Scientist: A lone tryptophan sits on a loop in this site, in a restriction endonuclease from Natronobacterium gregoryi.

The target reads: MDDSIQSGEDFERWCSGVKPTALEEIVATIYREQGWSAHTTPPTNDGGVDVIFASDDSSSDIDALVQVKRYTGIYTTVDADALYKLQEAAKTHDPNRLIVVSTGQFGNPIETEAADTDDYVVELVRCRDLYDQITLEVVSLLTETYSSFPHRKNWWERSDYPNQ

The starting minibinder, our first reference, reads: HDYFAGYTKEEQILARLKKRRKNLLGRVEIAVAYVAENPKSSQEVKERAQKLYDELKNKPVETKEELLAFIVEKHDELRELRMAIKEEEQ

Colleague: That is target Trp36, on a surface rich in aspartates. Every structure here, and every gain, loss or tie, is a computational estimate rather than a measurement.

Scientist: Start with binder edits p.Arg27Ser+p.Asp76Met+p.Arg79Phe. Arg27 pairs with target Asp63, Asp76 with Arg97, and Arg79 lies against Gly35 and Trp36. What is the impact on binding?

Colleague: Strongly negative, most likely. No reliable complex emerges, perhaps because charge pairing is lost, though the edits can't be separated.

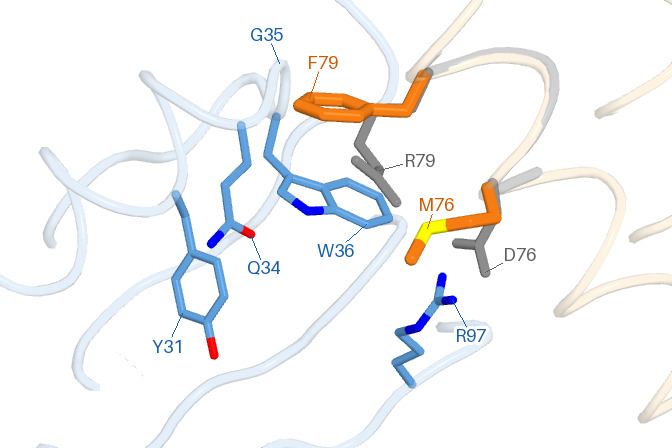
Binder p.Asp76Met+p.Arg79Phe overlaid on the reference pose near target Trp36 and Arg97, with old side chains gray, new ones orange and target residues blue. Only one of the repeated predictions is pictured each time, with dashes for its possible hydrogen bonds; a bond that most other predictions lack is treated as absent in the text.

Scientist: In p.Leu68Ala+p.Ile71Asn+p.Arg79Lys, Leu68 rests on target Asp119, Tyr120 and Val121, Ile71 grazes Asn96, and Arg79 hydrogen-bonds to Gln34's backbone. How does recognition change?

Colleague: It is predicted to worsen sharply, with no dependable placement. Alanine may leave a gap, and lysine keeps the charge without arginine's flat, hydrogen-bonding tip.

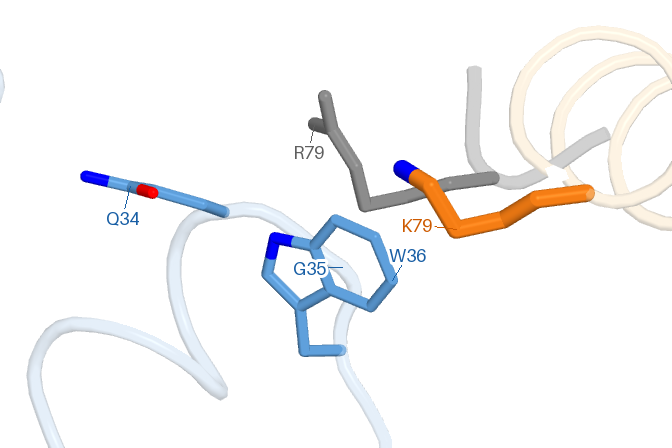
Binder p.Arg79Lys near target Gln34, Gly35 and Trp36.

Scientist: His75, on helix 3, touches target Trp36 and hydrogen-bonds to Asp63 and Asn96. Would binding be better or worse after p.His75Glu?

Colleague: Much better, in the model, so this becomes the reference. Glu75 keeps the Asn96 bond and forms a salt bridge with target Arg97, whose backbone gains a bond with binder Val72. That apparently outweighs the like charge of nearby Asp63.

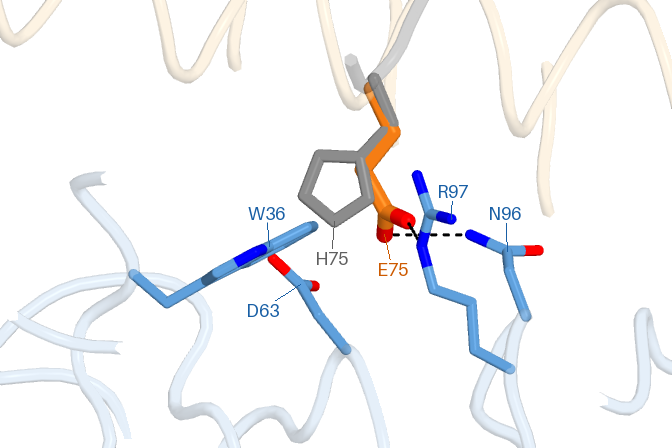
Binder p.His75Glu among target Trp36, Asp63, Asn96 and Arg97.

Scientist: Take p.Arg27Tyr+p.Ser41Ala+p.Glu75Gln. Arg27 meets target Ser55 and Asp63, Ser41 is on a loop without steady contact, and Glu75 pairs with Arg97. Does recognition improve?

Colleague: Yes, it is predicted to, and all three carry forward. Tyr27 lies along target Ser55, Asp56, Ser59 and Asp61, hydrogen-bonding to the last two. Neutral Gln75 bonds to Asp63 and Arg97, plausibly relieving repulsion. Ala41 makes no steady contact, and the credit can't be divided.

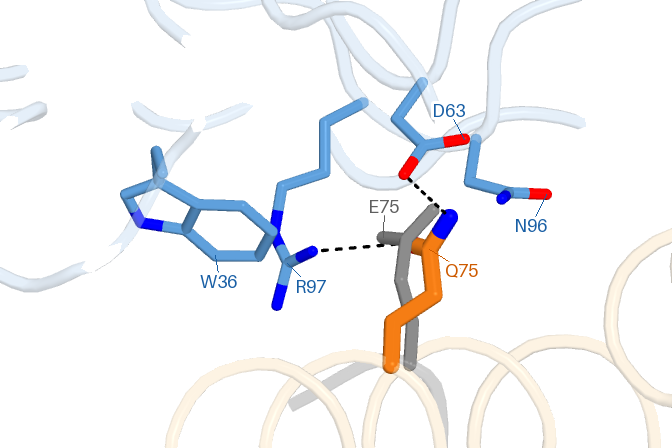
Binder p.Glu75Gln among target Trp36, Asp63, Asn96 and Arg97.

Scientist: What impact has p.Arg79Thr+p.Arg82Tyr? Arg79 covers target Gln34 through Trp36, while Arg82 bonds to Ser55's backbone and pairs with Asp56.

Colleague: Very negative, most likely, with no convincing complex. Threonine is probably too short, and tyrosine cannot supply the salt bridge.

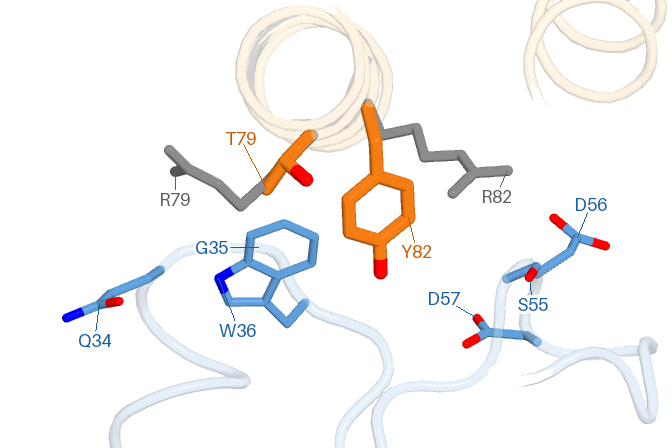
Binder p.Arg79Thr+p.Arg82Tyr overlaid on the reference pose near target Trp36, Ser55 and Asp56.

Scientist: Asp76 forms a salt bridge with target Arg97. How does p.Asp76Arg alter recognition?

Colleague: Predicted recognition falls steeply, and the binder's placement becomes uncertain. Acidic as the site is, this position faces a positive charge, which presumably repels arginine.

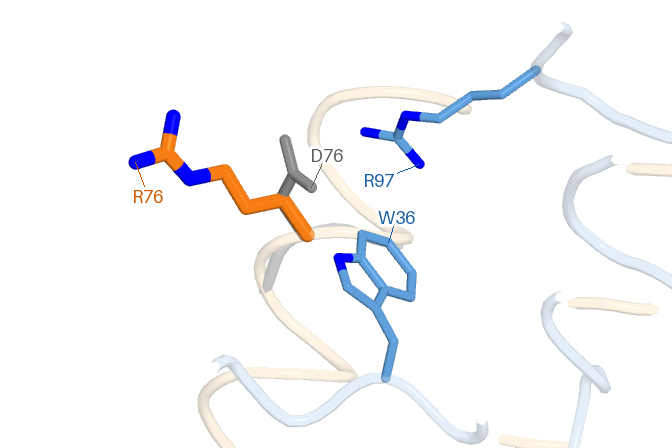
Binder p.Asp76Arg overlaid on the reference pose near target Trp36 and Arg97.

Scientist: Leu68 sits against target Asp119, Tyr120 and Val121. Better or worse after p.Leu68Arg?

Colleague: Far worse, by prediction, with no trustworthy arrangement. A long, charged side chain seems ill suited to this close packing, despite the neighbouring aspartate.

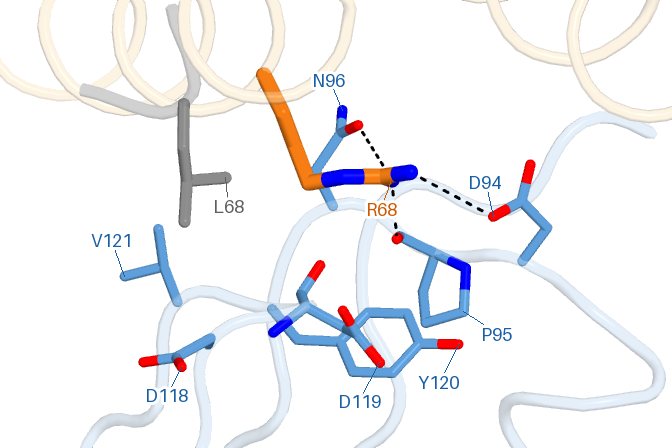
Binder p.Leu68Arg near target Asp119, Tyr120 and Val121.

Scientist: Does p.Arg20Gly+p.Tyr27Val+p.Leu68Ile improve recognition? Arg20, on helix 1, pairs with target Asp94 and bonds to the Pro95 and Asp119 backbones. Tyr27 covers the Ser55 loop, and Leu68 spans Asp119 to Val121.

Colleague: No, it is expected to worsen greatly. Gly20 loses contact, Val27 only brushes Ser55 and Asp56, and Ile68 keeps just Asp119. Binder Arg16 takes over the backbone bonds but gives up its Asp119 salt bridge, apparently poor compensation.

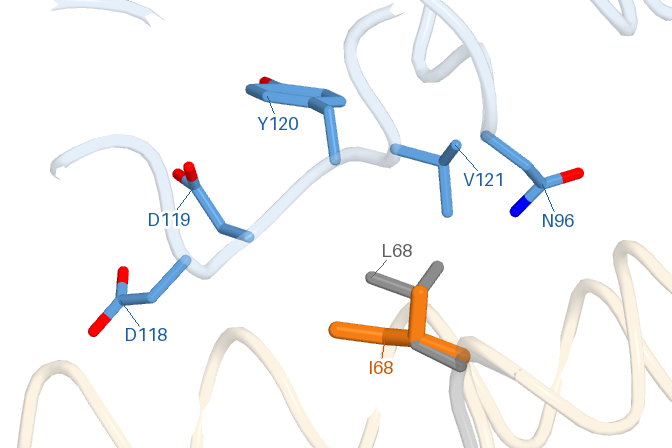
Binder p.Leu68Ile near target Asp119, Tyr120 and Val121.

Scientist: In the reference, Arg16 pairs with target Asp119. What is the impact of p.Arg16Tyr?

Colleague: Heavily negative, most likely. The model finds no clear docking, suggesting that this acidic spot needs a positive partner.

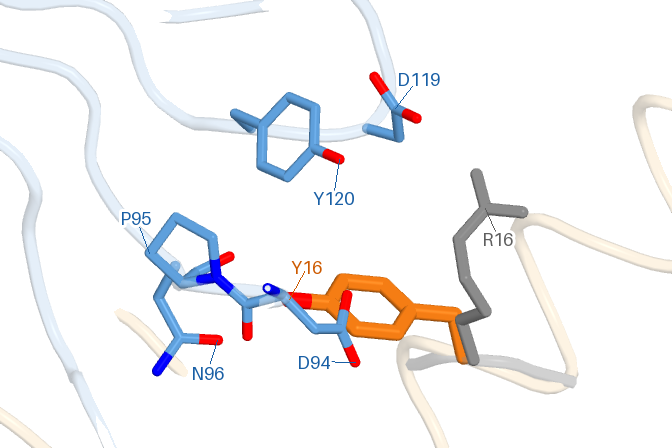
Binder p.Arg16Tyr overlaid on the reference pose near target Asp94 and Asp119.

Scientist: And how does p.Ile13Val+p.Leu17Ala+p.Arg82Glu alter recognition? Ile13 leans on target Asp119, Leu17 skims it, and Arg82 pairs with Asp56.

Colleague: It worsens markedly in the prediction, leaving no credible complex. Glu82 could repel Asp56, though the trimmed hydrophobic side chains may also contribute.

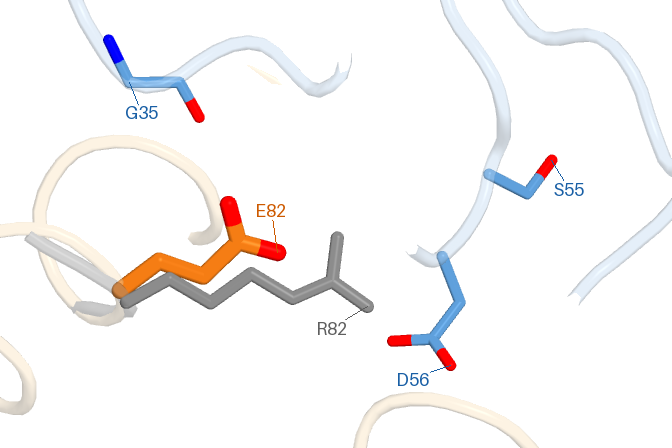
Binder p.Arg82Glu overlaid on the reference pose near target Ser55 and Asp56.

Scientist: Would binding be better or worse with p.Leu68Phe, where leucine meets target Asp119 through Val121?

Colleague: Much worse, the model suggests. Phe68 touches the same residues, but binder Arg20 loses contact with Tyr120, and binder Val72 with Arg97. The ring may crowd its neighbours, although these shifts hardly explain so large a drop.

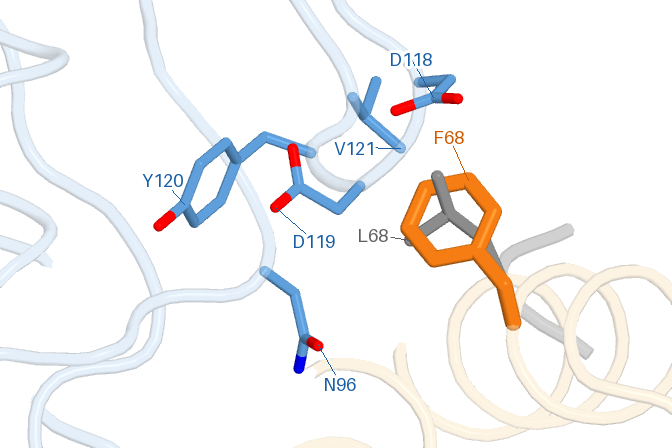
Binder p.Leu68Phe near target Asp119, Tyr120 and Val121.

Scientist: Arg20 ties together target Asp94, Pro95, Asp119 and Tyr120. Does p.Arg20Glu confer improved recognition?

Colleague: No, predicted recognition is far poorer, without a dependable fit. Glutamate would face a like charge and cannot donate hydrogen bonds to backbone carbonyls.

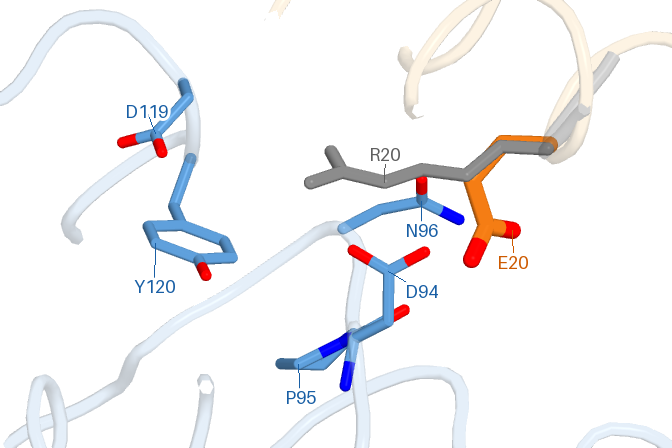
Binder p.Arg20Glu overlaid on the reference pose near target Asp94, Pro95 and Asp119.

Scientist: How would you describe the impact of p.Gln75Arg+p.Arg82Asn? Gln75 links target Asp63 and Arg97, and Arg82 holds Ser55 and Asp56.

Colleague: Severely negative, most likely. Arg75 forms a salt bridge with Asp63 but drops the Arg97 bond, while Asn82 loses steady contact. The new charge pair seemingly cannot cover those losses.

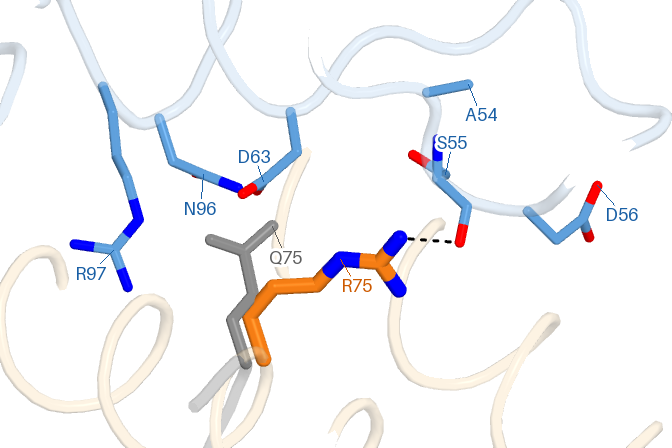
Binder p.Gln75Arg near target Ser55, Asp63 and Arg97.

Scientist: How does p.Leu68Glu alter recognition, given leucine's seat on target Asp119, Tyr120 and Val121?

Colleague: It is computed to deteriorate badly. Glu68 touches only Val121, and binder Arg16 and Arg20 lose their bonds to Asp119. An acid beside that aspartate probably unsettles the whole patch.

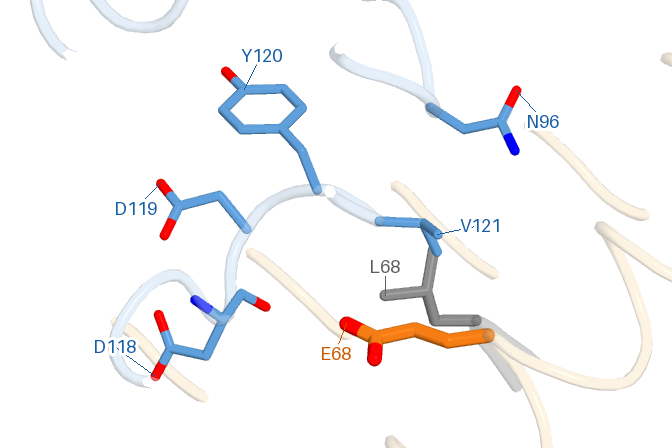
Binder p.Leu68Glu near target Asp119, Tyr120 and Val121.

Scientist: Besides its polar bonds, Arg20 presses against target Asp94 and Tyr120. Better or worse after p.Arg20Ile?

Colleague: Far worse, by prediction, with no settled placement. Hydrophobic bulk apparently cannot replace arginine's reach, charge and hydrogen bonds.

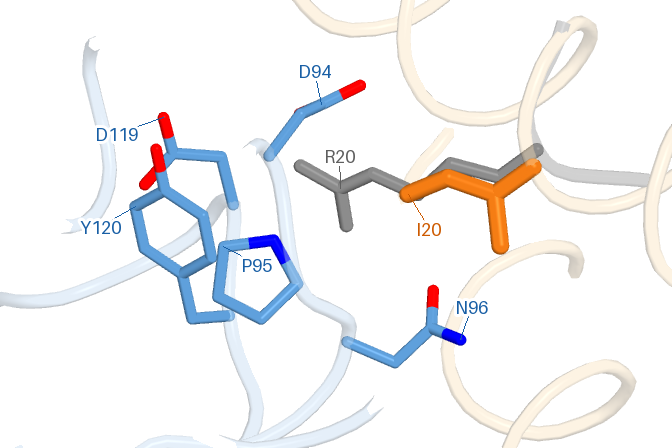
Binder p.Arg20Ile overlaid on the reference pose near target Asp94, Pro95 and Tyr120.

Scientist: Does p.Tyr27Arg+p.Val72Ile+p.Met83Ile improve recognition? Tyr27 bonds to target Ser59 and Asp61, Val72 contacts Arg97 and Val121, and Met83 rests on Gln34 and Gly35.

Colleague: No, a large decline is predicted. Arg27 regains Asp63 but abandons Asp56, Ser59 and Asp61. Ile72 adds Asn96, while Ile83 and binder Arg79 lose packing against Gln34. The lost coverage may be responsible.

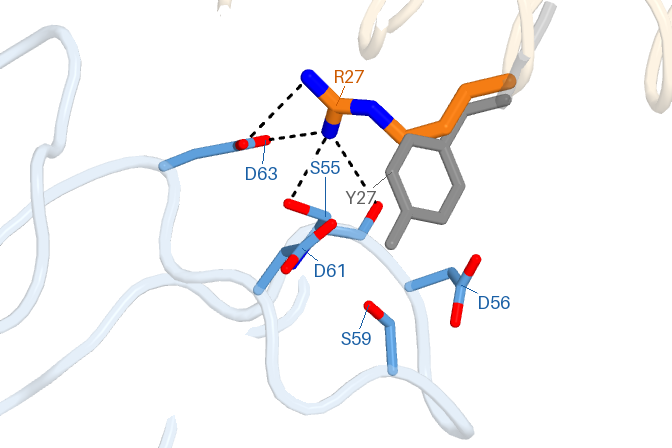
Binder p.Tyr27Arg near target Ser55, Ser59, Asp61 and Asp63.

Scientist: What is the impact of p.Ile71Leu+p.Val72Ile? Ile71 grazes target Asn96, and Val72 meets Arg97 and Val121.

Colleague: Positive, most likely, making this the reference. Leu71 still only brushes Asn96, while Ile72 extends its packing to that residue. Better filling is a plausible reason, though neither edit appears alone. It also suggests the previous round's decline came from positions 27 or 83.

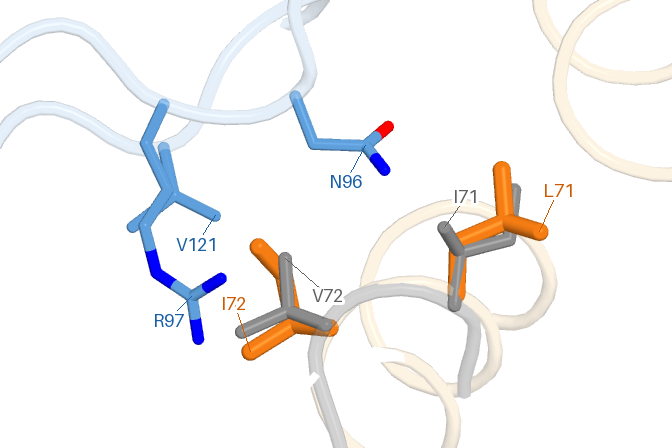
Binder p.Ile71Leu+p.Val72Ile near target Asn96, Arg97 and Val121.

Scientist: Which design is best overall?

Colleague: This one, with p.Arg27Tyr+p.Ser41Ala+p.Ile71Leu+p.Val72Ile+p.His75Gln. It is predicted to bind far better than the start, through a confidently modelled interface.

Its sequence is: HDYFAGYTKEEQILARLKKRRKNLLGYVEIAVAYVAENPKASQEVKERAQKLYDELKNKPVETKEELLAFLIEKQDELRELRMAIKEEEQ

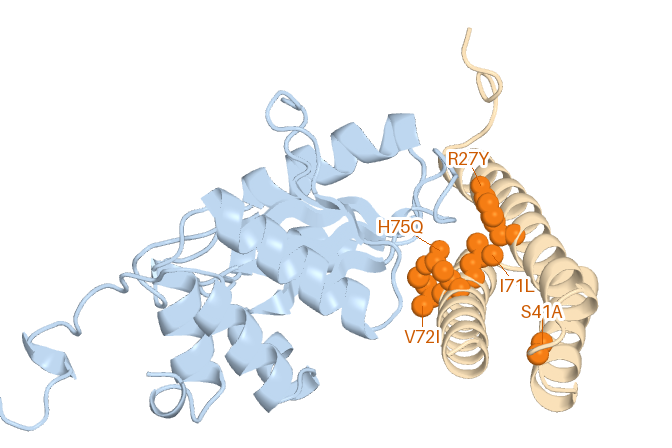
The whole final complex, with the target pale blue, the binder pale orange and side chains that differ from the start as orange spheres.

Scientist: So what does this target want from a binder?

Colleague: The predictions favor charges matched to their local partners. On helix 1, that means Arg16 and Arg20 facing target Asp94 and Asp119. On helix 3, it means Asp76 opposite target Arg97. Binder Arg79 over Trp36, Arg82 beside Asp56 and Tyr27 along the Ser55 loop also look worth keeping, though they change only alongside other edits.

Between target Asp63 and Arg97, they favor a polar side chain at binder position 75 that reaches the arginine: glutamate beats histidine, and the best design has glutamine. For packing, they favor leucine at 68 against target Asp119 through Val121, with Leu71 and Ile72 together nearby. They warn against reversing the charge at 20 or 76, removing it at 16 or 20, and putting a charge or an aromatic ring at 68.